# Minibinder variants against scytalone dehydratase

The target is scytalone dehydratase from leotiomyceta.

Target sequence: MHLPTLATWLTTALTLTLTQSAAAKVQPTVQPPAPALSFLYTAYVECTETLMLSPGPHGTRKAIPIVGGNFTGPRLSGKILDVGADWGLVDPATGIFSADTRYNLRTDDGADIFIQTSGPKAPSGQLHLRLVFETGSREYYWLNNVVAVGVLTHAADVNGTSILRIDAWNMASDWNSTTFVDA

Starting binder: SKAEIKKLKKQIKSNNAGMAFTLKEHAKIIEENKGSSKKVRKKAKRYYAEAKEMFQKVLAALQKNLAEAEAAL

Predicted starting complex, target first:
């Protein structure tokens, strides 16, 4: 029996015990951290009576006019213009409705922003939306670079108008201005 | 109907929670801009007031609908 082997075994055992105890007290994250989200705005989108088309080659297409509303957030607020619609589709294979919208925002200081949204109605009854912004406004140009999502719920009904609430969030970033390289 | 009343109460609760959250976010911007120009400070306060008004208008519509649904019961 070799004495150096016994001493090595005791040192190794103590080291393993301390390492396991330290690991148990520090509970490491088992998954990568979720991306942080920043709040963009809450919108109330006014929709009038839906056209329900007969099923066609792609499923049941809807046309849901977007006729107004407003949005408010810490960095932008304004109105939803009476130009746009949701051209949503009911998937014939599953019965799941997906929104497919194009409409326009106007900020309180007069910038125009084109917005496209798409996404399915989830089992919860909320729609989970991808939001894509497009603007030539230099003050709001940073919107072209955000990656945004929305949660849509039915907020109210008023005299044949459905009011939809959309809570918009973007993947957290430092986009709050854009440096332009003018020729 | 009783189902409609339940839905309206849930919508009211959601609207109130959204207002509280949104106004808290706007208040952070107002505080962050205390040292900014007068124009920037006024804009932040205007956005706070506009957010409050937006949620209050929807709340009023929901409360009206709830009263009508309760009266029809």
């Amino acid at each position: 029996m070799h004495l150096p082997t016994l001493a090595t075994w005791l040192t190794t055992a103590l080291t393993l015990t301390l390492t396991q105890s330290a690991a148990a007290k520090v509970q490491p994250t088992v998954q990568p951290p979720a991306p942080a989200l920043s709040f963009l705005y809450t919108a109330y989108v006014e929709c009038t009576e839906t056209l329900m088309l007969s099923p066609g080659p792609h499923g049941t297409r809807k046309a849901i006019p977007i006729v107004g509303g407003n949005f408010t957030g810490p960095r932008l607020s304004g109105k939803i213009l009476d130009v746009g619609a949701d051209w949503g589709l009911v998937d014939p294979a599953t019965g799941i409705f997906s929104a497919d919208t194009r409409y326009n925002l106007r900020t309180d200081d007069g910038a125009d922003i084109f917005i496209q949204t798409s996404g399915p109605k989830a089992p919860s009854g909320q729609l989970h939306l991808r939001l894509v912004f497009e603007t030539g406004s230099r003050e709001y140009y940073w919107l072209n670079n955000v990656v945004a999502v929305g949660v849509l719920t039915h907020a109210a009904d008023v005299n044949g108008t459905s009011i939809l609430r959309i809570d918009a969030w973007n993947m957290a970033s430092d986009w709050n201005s854009t440096t332009f390289v003018d020729a | 109907s009783k189902a409609e009343i339940k839905k309206l109460k849930k919508q009211i609760k959601s609207n109130n929670a959204g207002m509280a959250f949104t106004l808290k976010e706007h208040a952070k911007i107002i505080e962050e801009n205390k040292g900014s120009s007068k124009k920037v400070r006024k804009k932040a306060k205007r956005y706070y007031a506009e957010a409050k008004e937006m949620f209050q208008k929807v709340l009023a519509a929901l409360q009206k609908n709830l009263a009508e649904a309760e009266a029809a019961l």

Every structure and effect described here comes from computational prediction, not from measurement.

## The target loops at D108 and P74

Problem: In the starting binder, the first reference, E50 on helix 2 lies close to target D108. What does E50K do?

Solution: It is predicted to boost binding. K50 rests against target D108 and forms a salt bridge with it, and relief of the repulsion between two acids probably helps. This variant becomes the reference.

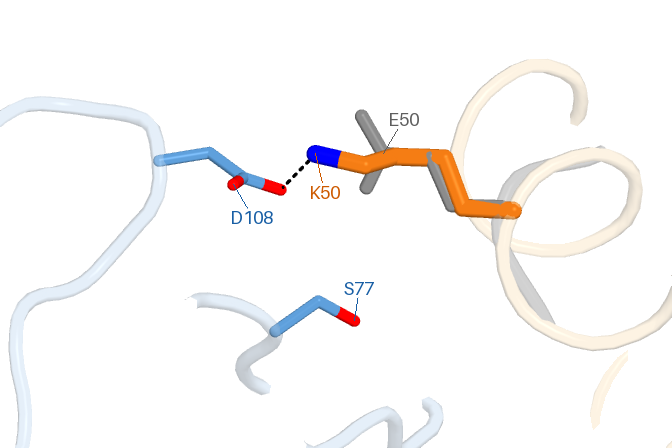
E50K near target S77 and D108, with the old side chain gray, the new one orange and target residues blue. These views use one predicted model apiece and draw its polar contacts as dashes; the text counts only contacts that most of the models share.

Problem: I29 on binder helix 1 touches target P74. How does I29Y fare?

Solution: Predicted binding is improved, and the mutation is kept. Y29 reaches both P74 and R75 in the target loop, and binder Y47 also gains contact with R75. A flat ring likely covers this loop better than a branched side chain.

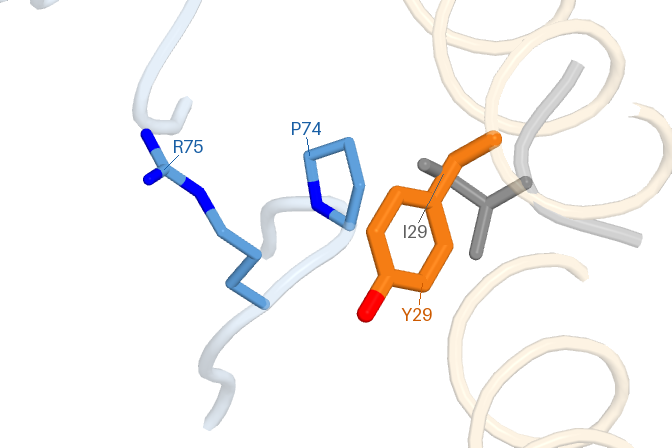
I29Y beside target P74 and R75.

Problem: K10 on binder helix 1 makes no lasting contact with the target. What follows from K10A?

Solution: Predicted binding is unchanged. Alanine makes no lasting contact either, which probably explains the indifference. The reference keeps K10.

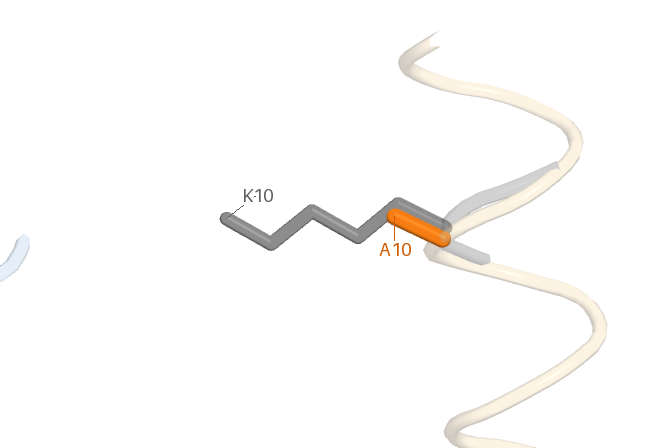
K10A, with no target residue near enough to be drawn.

## Around the target strand at T72

Problem: A51 on binder helix 2 sits against target T72. What is the effect of A51Y?

Solution: The variant is predicted to bind far worse, so A51 stays. The binder can no longer be placed reliably on the target, leaving no new contacts to interpret. Most likely, a space that suits a methyl group cannot hold a tyrosine ring.

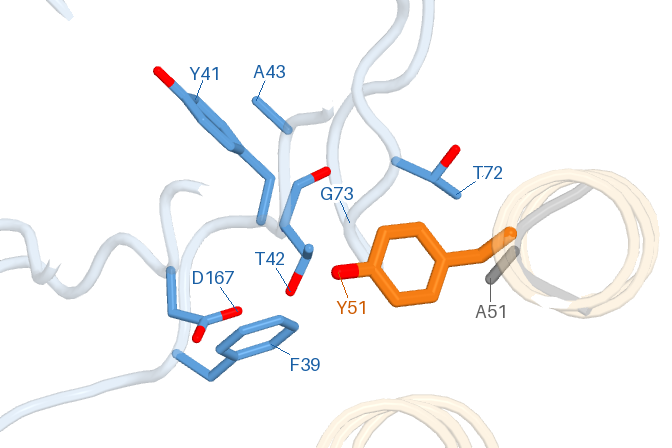
A51Y laid onto the earlier design's pose, near target F39, T42, T72 and G73.

Problem: Binder H26 on helix 1 lies against target G73 and P74, while binder K50 pairs with target D108. What does H26Y+K50L do?

Solution: Predicted binding is greatly reduced, and neither mutation is kept. Y26 retains the histidine's contacts and hydrogen bonds to target T72 and the backbone of T72 and G73. L50 only grazes target T72, while binder R46 takes over the salt bridge to target D108, which binder Y47 also touches. These contacts do not explain so large a loss, and neither mutation can be blamed alone.

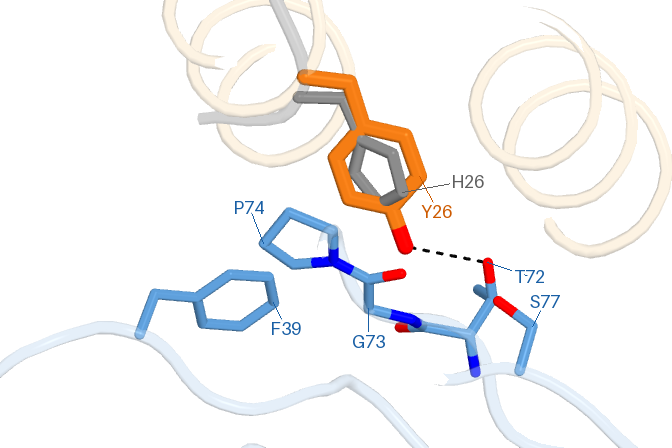
H26Y near target T72, G73 and P74.

Problem: Binder E25 on helix 1 touches target F39, and binder Y47 on helix 2 lies along target R75, L76 and S77. How does E25F+Y47Q compare?

Solution: It is predicted to bind about as well as the reference, which stands. F25 meets target F39 and W169, and Q47 hydrogen bonds to target S77 and the backbone of G73 and L76. Among other shifts, binder F21 leaves target F39 and binder K43 loses its salt bridge to target D109. Gains and losses may cancel.

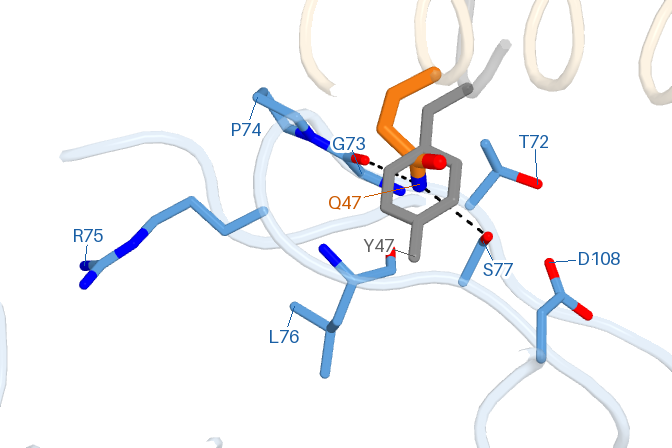
Y47Q among target G73, P74, R75, L76 and S77.

Problem: Binder K50 pairs with target D108, and N65, farther along helix 2, hydrogen bonds to the backbone of target D157. What happens with K50V+N65M?

Solution: Predicted binding holds steady, and the reference is retained. V50 touches target T72, M65 brushes target A156, D157 and V158, and binder R46 forms a salt bridge with target D108. Avoiding an acid at position 50 may therefore matter more than having lysine, though the paired mutation leaves this uncertain.

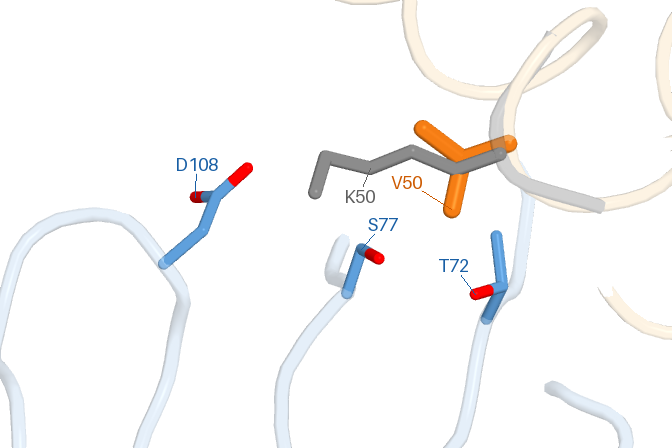
K50V near target T72, S77 and D108.

## The target strands at H154 and Y44

Problem: Q11 on binder helix 1 hydrogen bonds to the backbone of target H154 and touches A155. What does Q11L do?

Solution: Predicted binding is unchanged, so Q11 remains. L11 lies against the same target residues, and binder T22 gains a hydrogen bond to target T42. Nonpolar contact plausibly makes up for the bond that leucine cannot form.

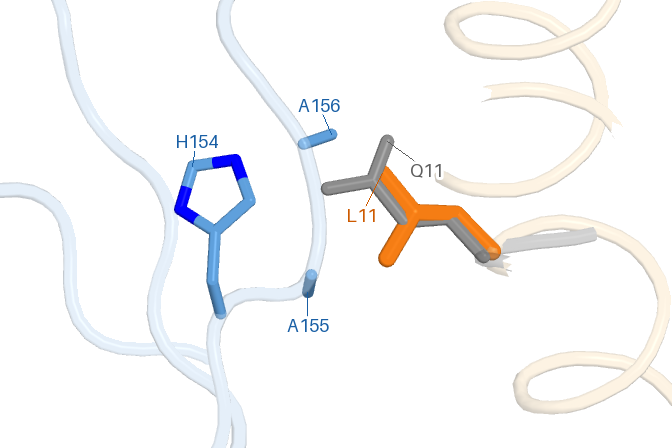
Q11L beside target H154, A155 and A156.

Problem: F55 on binder helix 2 rests on target T42 and Y44. How does F55D fare?

Solution: The variant is predicted to bind about equally well and is not adopted. D55 hydrogen bonds to target Y44 and forms a salt bridge with target R165. Nearby bonds rearrange: binder G18 and T22 engage R165, while the binder's S14 backbone releases it and binder N15 releases Y44. The new polar pairing may compensate for the missing ring.

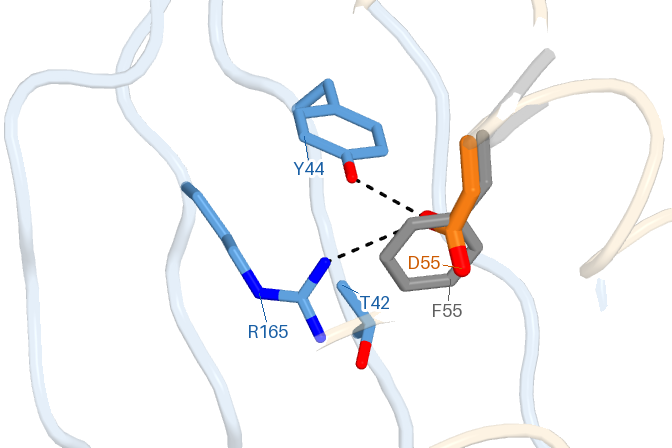
F55D with target T42, Y44 and R165.

Problem: A61 on binder helix 2 only just reaches target V158. What is the effect of A61F?

Solution: Predicted binding stays about the same, and the reference keeps A61. F61 contacts target V158 and I163, so there appears to be room for a ring, but the added contact brings no evident benefit.

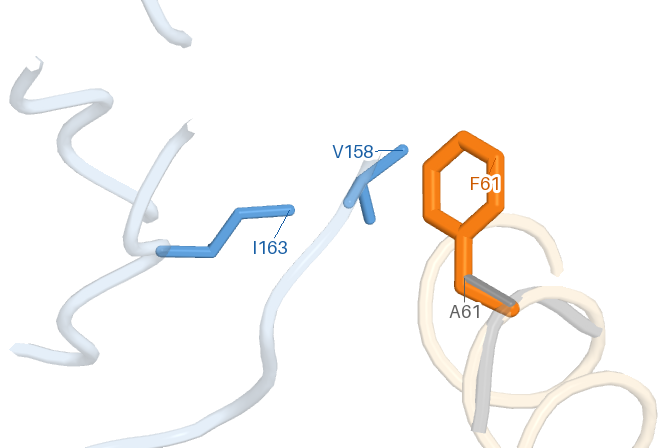
A61F beside target V158 and I163.

## Binder helix 1 and its surroundings

Problem: Binder Y29 covers target P74 and R75. What follows from Y29Q?

Solution: The mutation is predicted to diminish binding and is dropped. Q29 touches only target P74, and binder Y47 loses contact with target R75. This resembles the arrangement with isoleucine, suggesting that broad coverage of the loop matters.

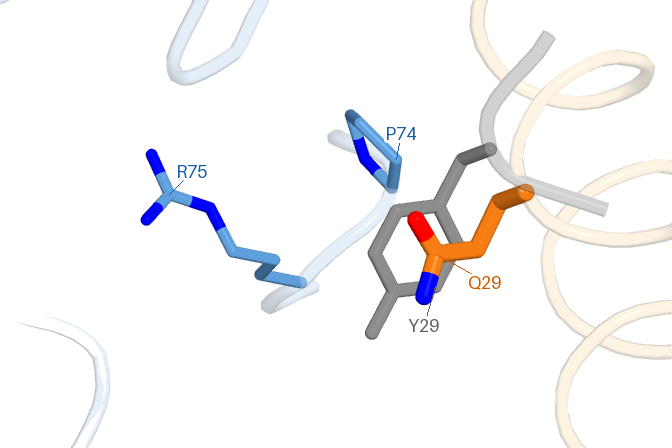
Y29Q near target P74 and R75.

Problem: With binder Y29 still against target P74 and R75, what does Y29F do?

Solution: Predicted binding is unchanged, and Y29 stays. F29 preserves contact with both loop residues, so the aromatic ring probably supplies the benefit and the hydroxyl adds little.

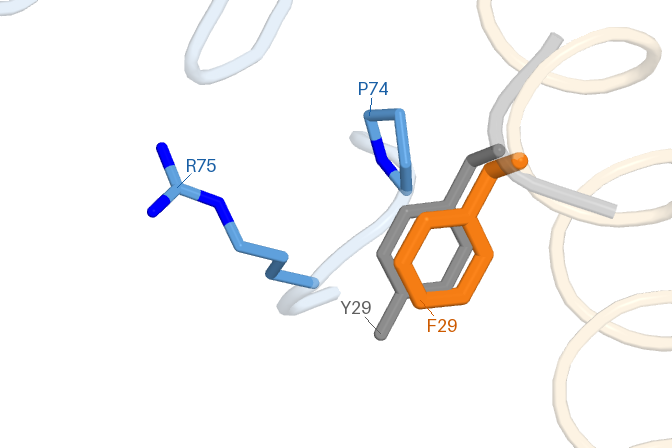
Y29F near target P74 and R75.

Problem: Binder N15 on helix 1 hydrogen bonds to target Y44, while L73 at the binder's tail has no regular target partner. How does N15D+L73Q compare?

Solution: No real change in binding is predicted, and neither mutation is carried forward. D15 still hydrogen bonds to target Y44, and Q73 remains unengaged. Either an amide or a carboxylate can presumably accept the bond from the tyrosine.

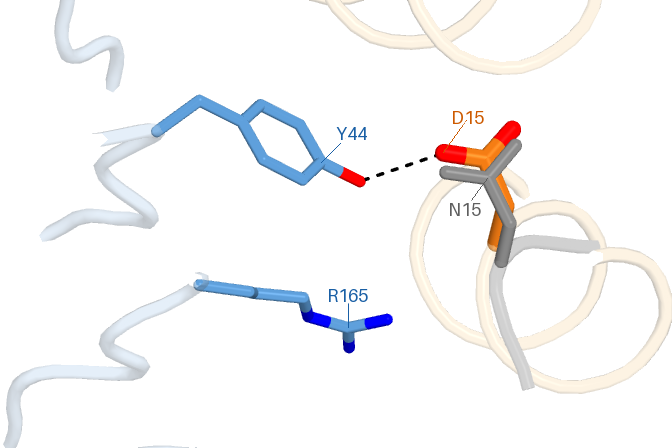
N15D with target Y44 and R165.

Problem: Binder E25 lies against target F39. What happens with E25W?

Solution: Predicted binding is level with the reference, which keeps E25. W25 spreads over target S38, F39 and W169, but binder F21 loses contact with F39, and binder K50 sits less closely against target D108. As with F25, the new ring may simply take over surface that F21 already covers.

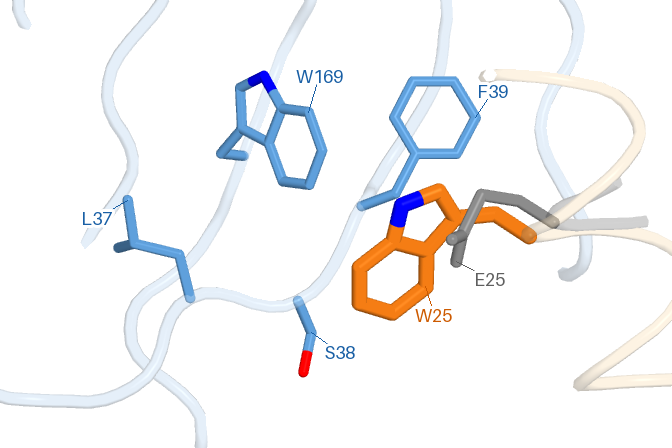
E25W beside target S38, F39 and W169.

Problem: Binder T22 on helix 1 touches target F39, and binder A61 grazes target V158. What does T22S+A61I do?

Solution: This variant is predicted to bind better and becomes the reference. S22 has only faint contact with target F39, I61 settles against target V158, and binder Q11 adds a hydrogen bond to target H154. Isoleucine may fit well there, or serine may ease crowding. Neither is tested alone, and A61F suggests that contact with V158 is not enough by itself.

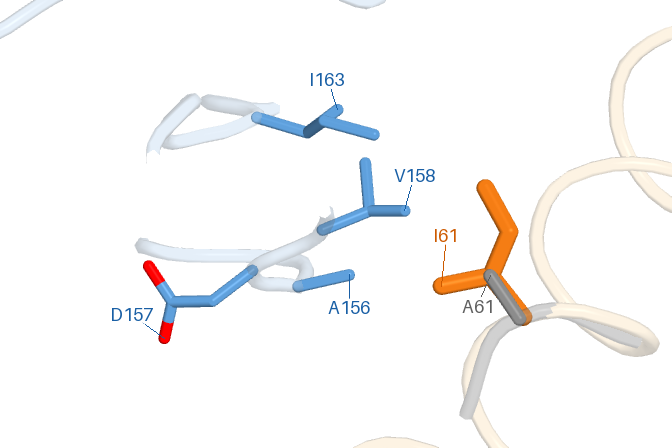
A61I near target A156, D157, V158 and I163.

Problem: On binder helix 1, G18 lightly touches target R165 and E25 rests on target F39. How does G18E+E25Y fare?

Solution: The pair is predicted to diminish binding sharply and is not kept. The binder adopts a different pose, in which E18 hydrogen bonds to target Y44 and forms a salt bridge with R165, while Y25 touches target F39 and T42 and hydrogen bonds to T72. Since other rings are tolerated at position 25, crowding at position 18 is a plausible cause, though no variant isolates it.

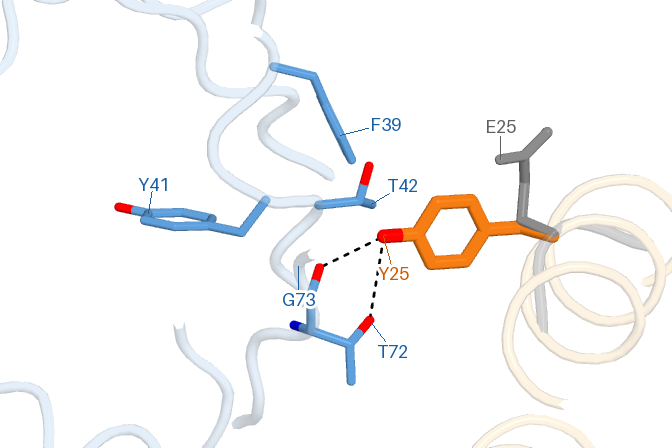
E25Y with the old binder laid onto the new pose, near target F39, T42 and T72.

## The whole interface

The best design overall carries T22S+I29Y+E50K+A61I. It is predicted to bind far better than the start, and its interface is modelled with confidence.

Final binder: SKAEIKKLKKQIKSNNAGMAFSLKEHAKYIEENKGSSKKVRKKAKRYYAKAKEMFQKVLAILQKNLAEAEAAL

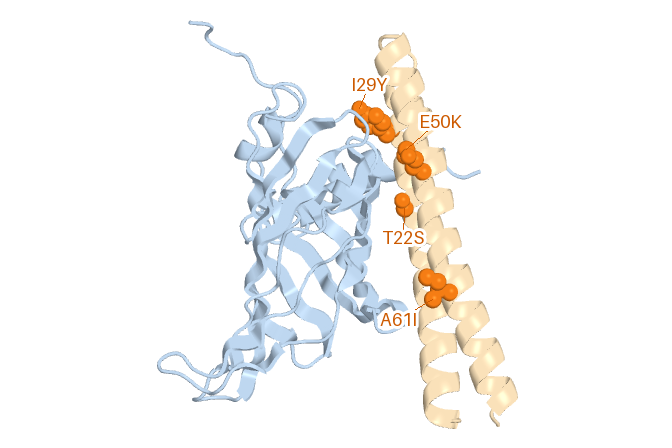
The final complex, with the target pale blue, the binder pale orange and side chains that differ from the start as orange spheres.

The predictions favor an aromatic ring at binder position 29, over target P74 and R75, and a nonacidic residue such as lysine at position 50, facing target D108. They also favor a small residue at position 51, against target T72, and S22 together with I61.

In the modelled interface, binder M54, F55 and V58 gather around target Y44, binder F21 covers target F39 and W169, and binder K43 pairs with target D109 and E139. Of these, only F55 is varied, and it tolerates an aspartate that pairs with target R165. Binder Q11, N15 and N65 supply hydrogen bonds but appear replaceable, and large rings at positions 25 and 61 bring no predicted gain.

The predictions argue against glutamate at binder position 50, glutamine at 29 and a bulky ring at 51. They also disfavor H26Y+K50L and G18E+E25Y, despite the new hydrogen bonds that both combinations form.